# A helical minibinder against archaeal CheY

The target is an archaeal CheY, a response regulator that relays chemotaxis signals. The site is a surface formed by two of its helices and the adjoining loops, with an exposed tryptophan, several methionines and some charged side chains. The binder is a 91-residue miniprotein. All structures and binding outcomes here come from computation, not from experiment.

Target sequence: MSKKIMVVDDEPDILTTVGQMLEMSGFEVIRAASGKECIKKLTQSSANPDLIVLDIMMPEVSGWDVAAKIKENPRWNKIPIVFLTAKGDVMSIGMGGMTSEDYIVKPFDIKDLIERVKKILENY

Starting binder sequence: QRPLSLAETIENLIRSYRELGLGGAEEFEREARRAARKIEAAGGDEEARDAALAELFATVRKHMVPHRRDPRVDSVLWSFARQLRAWYRRQ

Here is the predicted structure of the unmutated complex.
């Protein structure tokens, strides 16, 4: 069965482009445009995504706060998270490096993101 | 409750590191405290503060991140990340 990837980013171009490339690679994609939408969709779904791609730099609720909430919940705390972070933001890069399965600096190569997602799901 | 200072956050990390038994506690302590002193000395100089923060993260990446499959190490990393972020947001 195809793996399910949640993509969380407030930038419409990221959601569209990353989502389409993941779908072309054989993944099912859940899109969320905010941290609130991410939690809402996780709460309303009977099945967890296999991986979450999560933008740290979102308005109102940062991706790190979303990840912390996910990690506190026993239903969700085993879902691997890949952070998207901004170049030059030492806190986002440092925290991503300590607390996530992987982190990717924007701007990024979408093919590189896809390959990293595949590697994590193949239990590298 | 009073939010933790940077010094308190670093001392919590060092204490937790010792309790984990990973080895190299004296080296870890020296590196973490050195980075913390540089962060404090930077004051409002964002470039100096960011360089010192990068040094602190490099110390944690060197000594702790290779062991994060151990749930105890992962828990300490998340606790440290939470405390450091709380301090940083107040600056």
């Amino acid at each position: 069965m195809s793996k399910k990837i949640m993509v969380v980013d407030d930038e419409p171009d990221i959601l569209t482009t990353v989502g389409q490339m993941l779908e072309m690679s054989g993944f099912e994609v859940i899109r969320a445009a905010s941290g609130k939408e991410c939690i809402k969709k996780l709460t309303q779904s009977s099945a967890n995504p296999d991986l979450i791609v999560l933008d740290i730099m979102m308005p109102e609720v940062s991706g790190w706060d979303v990840a912390a909430k996910i990690k506190e919940n026993p239903r969700w705390n085993k879902i691997p998270i890949v952070f998207l972070t901004a170049k030059g933001d030492v806190m986002s890069i440092g925290m991503g490096g300590m607390t996530s399965e992987d982190y990717i600096v924007k701007p990024f190569d979408i093919k590189d993101l896809i390959e990293r997602v595949k590697k994590i799901l193949e239990n590298y | 409750q009073r939010p933790l200072s940077l010094a308190e956050t670093i001392e919590n990390l060092i204490r937790s590191y010792r309790e984990l038994g990973l080895g190299g506690a004296e080296e870890f302590e020296r590196e973490a405290r050195r980075a913390a002193r540089k962060i404090e000395a930077a004051g409002g100089d964002e470039e100096a503060r960011d360089a010192a923060l990068a040094e602190l993260f490099a110390t944690v990446r060197k000594h702790m991140v290779p062991h994060r499959r151990d749930p105890r190490v992962d828990s300490v990393l998340w606790s440290f990340a939470r405390q450091l972020r709380a301090w940083y947001r107040r600056q």

At the start, Asp50, Leu53, Phe57 and Val60 of binder helix 3 lie along the target helix carrying Val90, Met91, Gly94 and Met98. Binder helix 4 touches that helix too, and reaches across to the one bearing the target's Trp64, Asp65, Ala68 and Lys71. From the loop between the two binder helices, Arg68 hydrogen-bonds to the backbone of target Thr99.

Each mutant is built on, and compared with, the best design so far, called the reference. Edits are always in the binder.

## Helix 4 and the target's Trp64

The first mutant, Ala81→Gly in helix 4, is predicted to bind better than the starting design. The alanine rests against the target's Trp64 and Met95, whereas the glycine only grazes those two and Met98. Glycine usually costs a helix some stability, so the gain may mean that space is tight here and the surfaces settle together more easily without the methyl group. Gly81 is carried forward in the new reference.

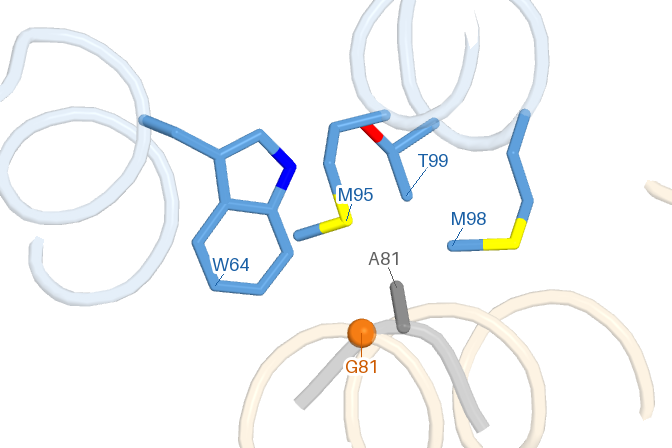
Ala81→Gly beside target Trp64, Met95, Met98 and Thr99, with the old side chain in gray, the new one in orange and the target's residues in blue. The close-ups each come from a single predicted structure, whose polar contacts are dashed; a bond that most other predictions lack is treated as absent in the text.

Trp78→Leu, a turn earlier in the helix, gives a large predicted loss. The broad indole ring spans the target's Trp64, Ala67, Ala68, Lys71 and Thr99. Leucine makes a backbone hydrogen bond to Trp64 and still touches it, Ala68 and Lys71, but misses Ala67 and Thr99. Elsewhere, binder Leu77 leaves target Met98, Arg85 loses its hydrogen bond to target Ser62, and Arg89 its salt bridge to target Asp65. In this reference, the tryptophan seems to help seat the whole helix, and it stays.

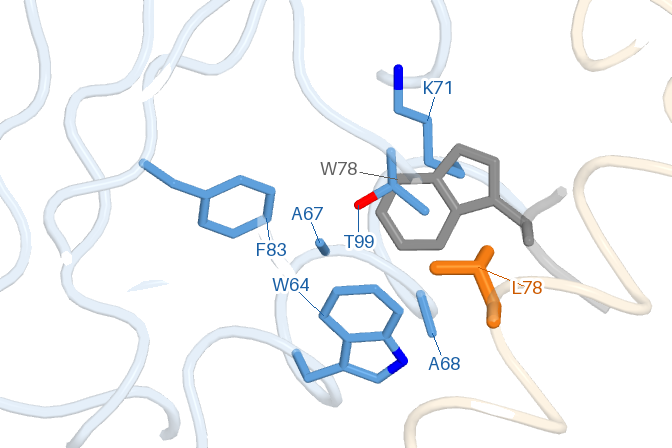
Trp78→Leu among target Trp64, Ala67, Ala68, Lys71, Phe83 and Thr99.

With Asp74→Glu and Arg85→Ile together, both in helix 4, predicted binding is about the same. Asp74 has no persistent partner, and the longer glutamate just brushes target Ser100. Isoleucine gives up the arginine's hydrogen bond to target Ser62 and salt bridge to Asp65, and instead lies against the target's Met57, Ser62, Trp64, Met91 and Met95. Binder Arg89 also loses its bridge to Asp65. New nonpolar contact may roughly offset the lost polar bonds, though the two edits cannot be separated. Neither is kept.

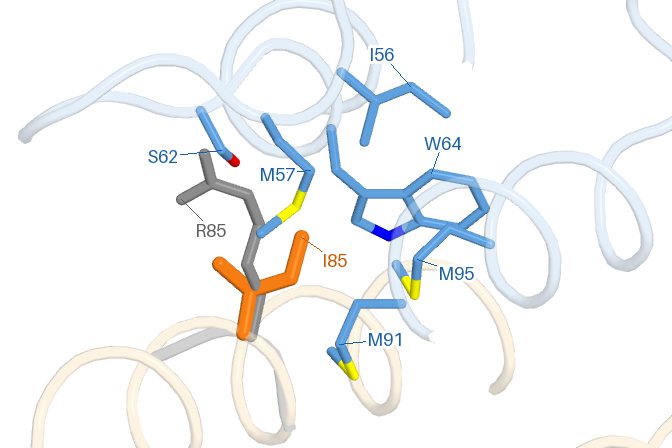
Arg85→Ile near target Met57, Ser62, Trp64, Met91 and Met95, with the old binder laid onto the new pose.

A mutant combining Trp78→Phe and Tyr88→Lys is predicted to bind far worse. The model cannot place it reliably, so only the old contacts are known. Phenylalanine offers a smaller ring to the patch around target Trp64, while lysine puts a charge where Tyr88, further along helix 4, covers the nonpolar target Met91. Either could contribute, and both are dropped.

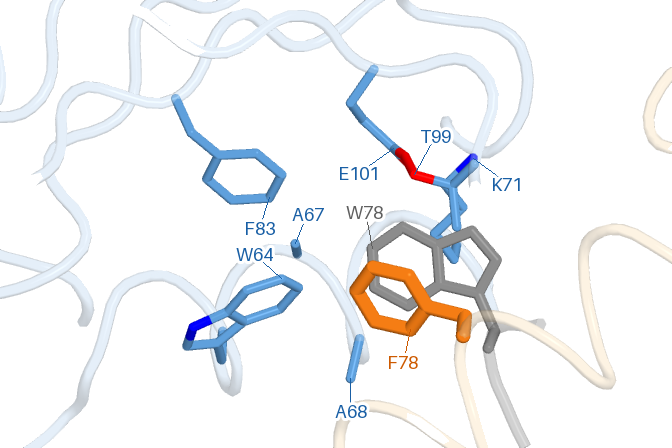
Trp78→Phe with target Trp64, Ala67, Ala68, Lys71, Thr99 and Glu101.

## The loop and the methionine-rich face

Pairing Arg68→Ile in the loop with Trp78→Leu brings a large predicted loss. No dependable binding arrangement emerges. In the reference, Arg68 bonds to the backbone of target Thr99 and forms a salt bridge with target Glu101, and an isoleucine side chain can do neither. However, Leu78 alone is already very costly on this background, so the result says little about Ile68. The reference is unchanged.

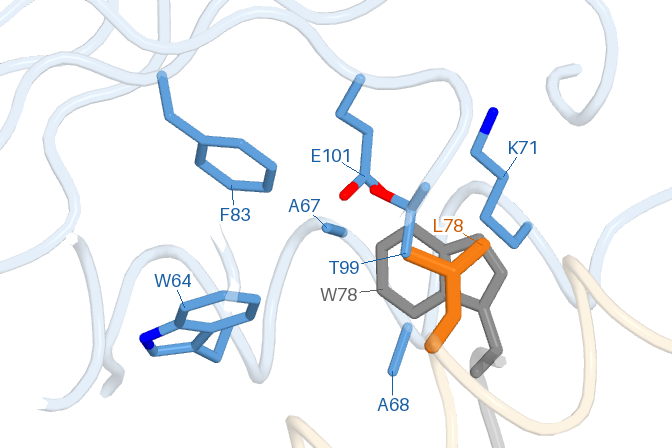
Trp78→Leu shown against target Trp64, Ala68, Lys71, Thr99 and Glu101.

Leu53→Ile, in helix 3, is predicted to bind worse. Leucine touches both Val90 and Met91 of the target, but isoleucine reaches only Val90. Binder Tyr88 picks up a contact with Val90 as Phe57 loses one, and the contacts of Arg82 with target Trp64 and Arg85 with target Ser62 disappear. The two side chains are equally large and similarly greasy, which points to shape: branching nearer the backbone probably fits this spot less well. Leu53 remains.

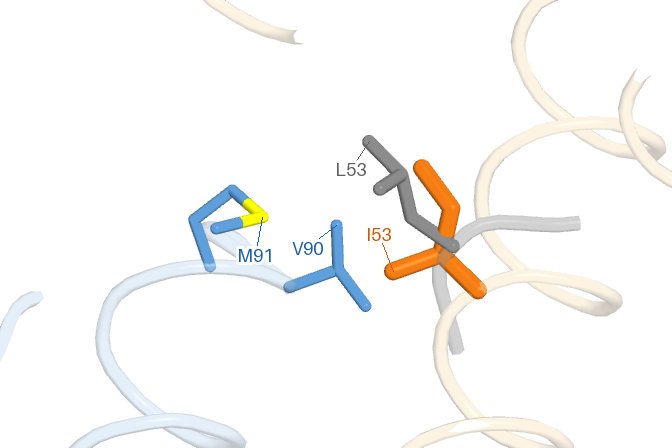
Leu53→Ile next to target Val90 and Met91.

For Leu84→Trp, in helix 4, the predicted loss is large. Leucine sits against target Met91, and the tryptophan mutant finds no trustworthy position on the target. A plausible reading is that the rigid double ring is too bulky for the space beside that methionine. The edit is discarded.

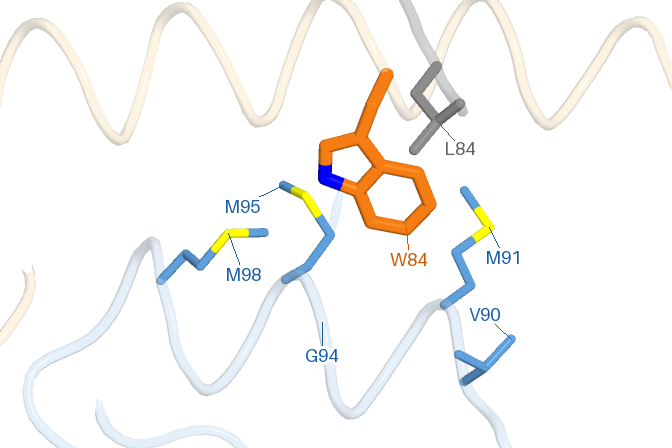
Leu84→Trp by target Val90, Met91, Gly94, Met95 and Met98.

Back in the loop, Arg68→Met is predicted to bind worse. Methionine leans on the target's Thr99 and Ser100, but lacks the arginine's hydrogen bond to Thr99 and salt bridge to Glu101. Salt bridges from binder Arg82 to target Glu72 and from Arg89 to target Asp65 also vanish. In this mutant the new contact apparently does not repay those losses, and Arg68 stays.

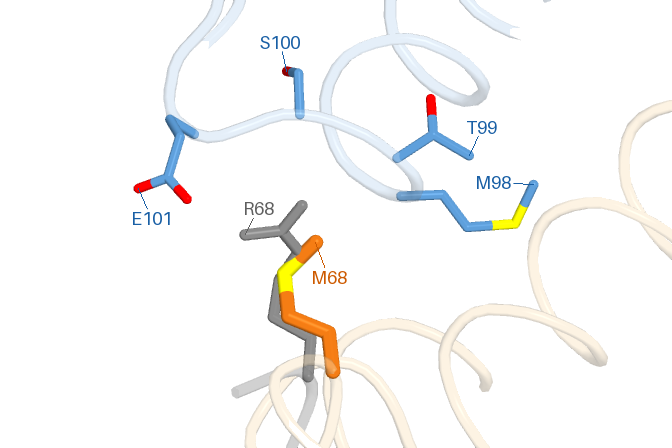
Arg68→Met alongside target Met98, Thr99, Ser100 and Glu101.

Phe57→Ala in helix 3, made with Trp78→Leu, is predicted to bind far worse. Its placement is too uncertain to read contacts from. Phe57 normally stretches across the target's Val90, Met91, Gly94, Met95 and Met98, a surface that a methyl group could hardly cover. Leu78 could account for the loss by itself, though, so the alanine's share is unknown. Neither edit goes forward.

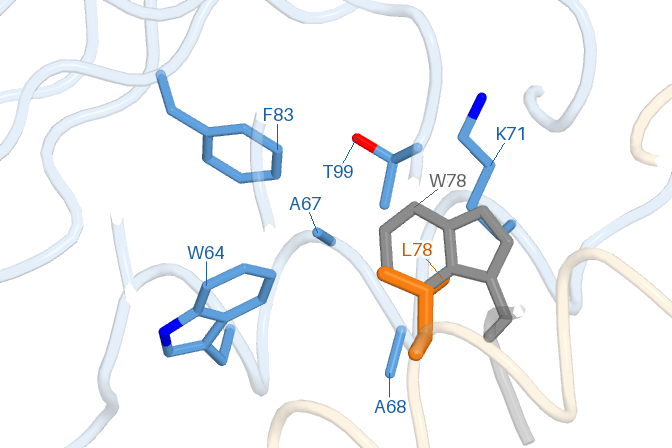
Trp78→Leu facing target Trp64, Ala67, Ala68, Lys71 and Thr99.

The mutant carrying Phe57→Lys and Gly81→Val also shows a large predicted loss. Again the model settles on no reliable complex. Lysine replaces a flat ring with a charged chain among the target's methionines, and valine adds bulk beside target Trp64, where even alanine fares less well than glycine. Both explanations are reasonable, neither is isolated, and the reference stands.

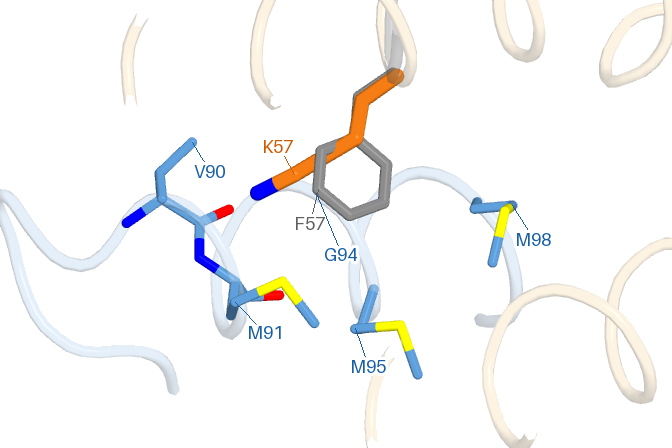
Phe57→Lys near target Val90, Met91, Gly94, Met95 and Met98, with the mutant laid onto the earlier design's pose.

## Around the target's Lys71 and Thr99

On its own, Trp78→Arg is predicted to bind far worse. Of the patch covered by the tryptophan, arginine keeps only a glancing contact with target Lys71. Binder Leu77, Arg82 and Arg85 lose their respective contacts with the target's Met98, Trp64 and Ser62. A positive charge probably suits neither the nonpolar patch nor the lysine at its edge, and the edit is not kept.

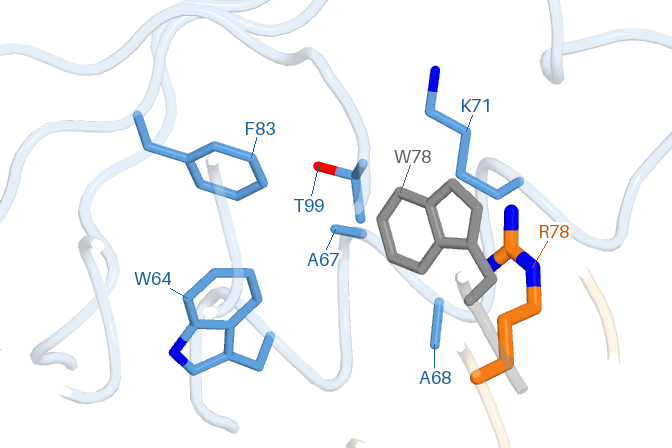
Trp78→Arg amid target Trp64, Ala67, Ala68, Lys71 and Thr99.

Arg68→Lys leaves predicted binding essentially unchanged. The lysine hydrogen-bonds to the backbone of target Ser100 instead of Thr99, and the salt bridge to target Glu101 is gone. That bridge therefore looks dispensable, at least when another bond to the target's loop is available. The reference keeps its arginine.

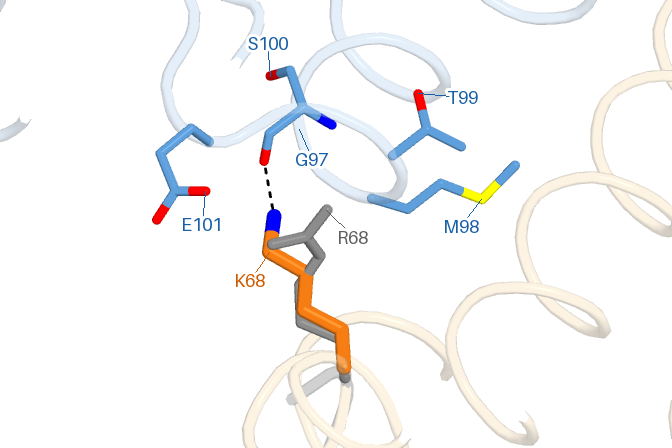
Arg68→Lys beside target Thr99, Ser100 and Glu101.

Together, Trp78→Ala and Arg85→Lys produce a large predicted loss. Alanine makes no lasting contact with the target. Lysine lies on the target's Trp64 and Met95 without the arginine's bonds to Ser62 and Asp65. Binder Leu84 gains target Met95, but Arg82 parts from target Trp64 and Glu72. Given the earlier single edits at position 78, the vacated patch is the likelier cause, although the lysine may contribute. Both edits are set aside.

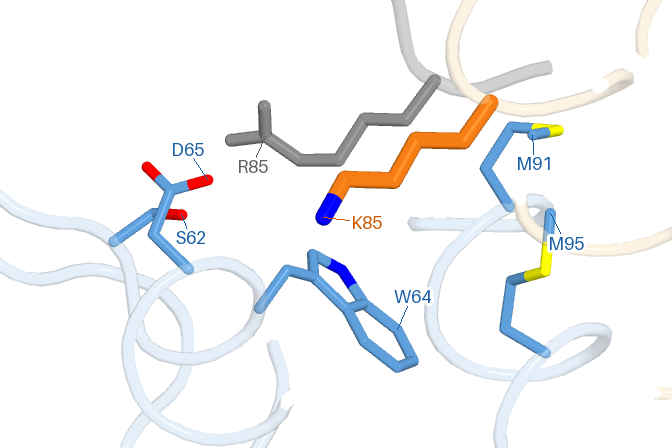
Arg85→Lys with target Ser62, Trp64, Asp65, Met91 and Met95.

## Across the loop and both helices

Combining Arg68→Ile with Arg85→Ile gives a predicted gain. Ile68 rests on the target's Thr99 and Ser100, in place of the bonds to Thr99 and Glu101. Ile85 trades the bonds to target Ser62 and Asp65 for close contact with Met57, Ser62, Trp64 and Met95. Meanwhile binder Trp78 leaves target Thr99, touches Phe83 and gains a backbone hydrogen bond to Trp64, and binder Arg89 swaps target Asp65 for the backbone of Met58.

Nonpolar side chains can cover such surfaces without the cost of stripping water from a charge, which may help. Still, neither isoleucine is tested alone, and Ile85 with Glu74 brings no gain, so the credit belongs to the pair. Both enter the new reference.

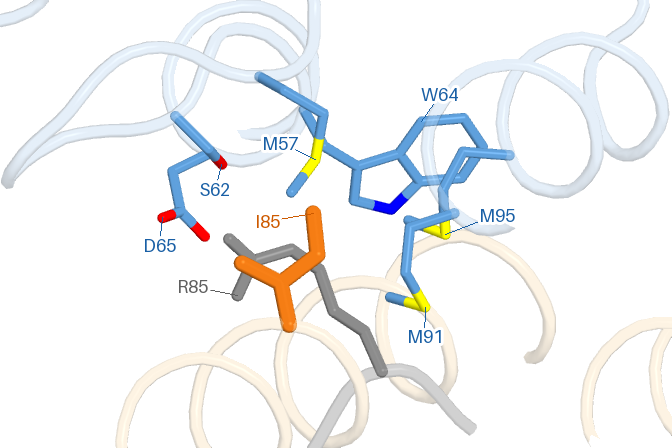
Arg85→Ile among target Met57, Ser62, Trp64, Asp65, Met91 and Met95.

The mutant with Trp78→Leu and Arg82→Lys, both in helix 4, is predicted to bind better than this reference. Leucine keeps the backbone hydrogen bond and contact with target Trp64 and touches Lys71, while giving up Ala67, Ala68 and Phe83. Arg82 lies across the target's Trp64, Asp65 and Ala68, with salt bridges to Asp65 and Glu72, whereas Lys82 meets only Ala68. Elsewhere, binder Asp74 gains a salt bridge to target Lys71 and a hydrogen bond to Ser100, and binder Val65 reaches target Met98.

The edited residues lose contacts overall, so they do not explain the gain directly. Perhaps the smaller side chains let the start of helix 4 and the loop draw closer. Whether Lys82, the isoleucines or both make Leu78 acceptable here is unresolved. Both edits are carried forward.

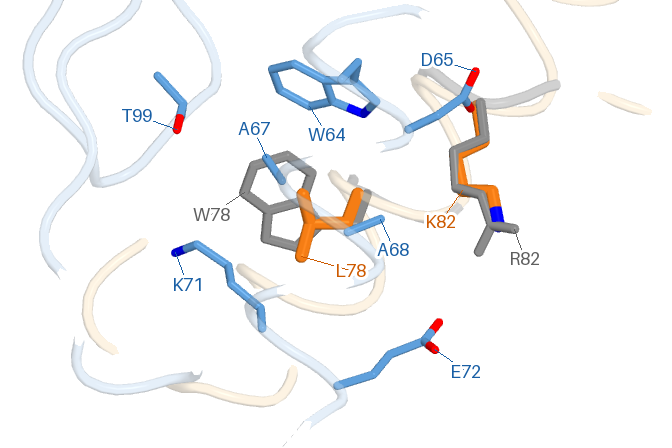
Trp78→Leu and Arg82→Lys near target Trp64, Asp65, Ala68, Lys71 and Glu72.

Asp50→Phe in helix 3, with Ile68→Ser in the loop, is predicted to bind far worse. The model gives no reliable placement. Asp50 touches target Val90, where a phenyl ring may be too large, and serine offers less surface than isoleucine to target Thr99 and Ser100. The causes cannot be separated, and the reference is retained.

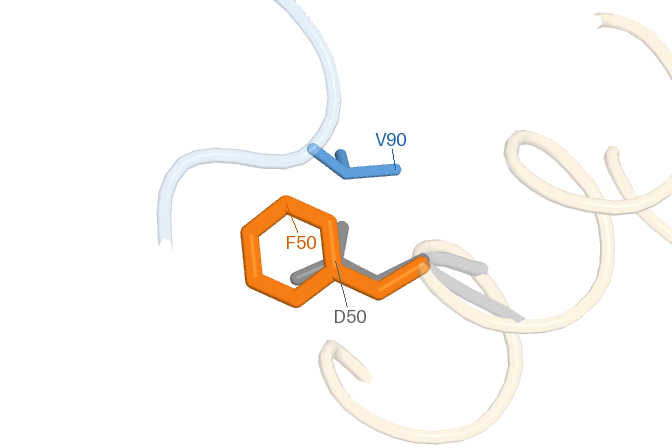
Asp50→Phe beside target Val90, with the mutant laid onto the earlier design's pose.

## The resulting design and its site

The best design overall carries Arg68→Ile, Trp78→Leu, Ala81→Gly, Arg82→Lys and Arg85→Ile. It is predicted to bind far better than the starting design, and its interface is modelled with confidence.

Final binder sequence: QRPLSLAETIENLIRSYRELGLGGAEEFEREARRAARKIEAAGGDEEARDAALAELFATVRKHMVPHIRDPRVDSVLLSFGKQLIAWYRRQ

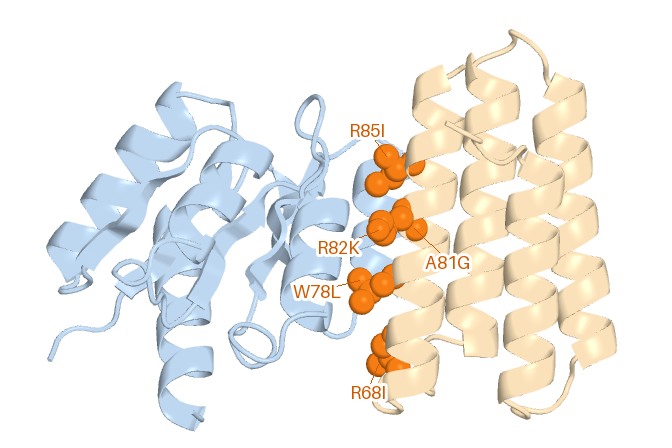
The whole final complex, with the target in pale blue, the binder in pale orange and the side chains that differ from the start as orange spheres.

The predictions favor a largely nonpolar, closely fitted binder face. Binder Leu53, Phe57, Leu84 and Tyr88 cover target Met91 and its neighbors, while Val60, Val65, Leu77 and Phe80 gather around target Met98. Leucine is preferred to isoleucine at binder position 53 and to tryptophan at 84. The aromatic rings at 57 and 88 seem worth keeping, though they are only ever replaced alongside other edits.

Around target Trp64, the predictions favor glycine at binder position 81 and a substantial nonpolar side chain at 78. That means tryptophan on the earlier background, with leucine favored only in the company of Ile68, Lys82 and Ile85. Isoleucines at 68 and 85 together do better than the original arginines. The favored design's polar bonds lie toward the edges, from binder Asp74 to target Lys71 and Ser100, and from Arg89 to the backbone of target Met58 and Glu60.

The predictions argue against a positive charge or, probably, a tiny side chain at 78, against added bulk at 81 or 84, and against preserving every salt bridge for its own sake. They also caution against judging an edit apart from its neighbors, since the same leucine at 78 appears in both a large predicted loss and the best design.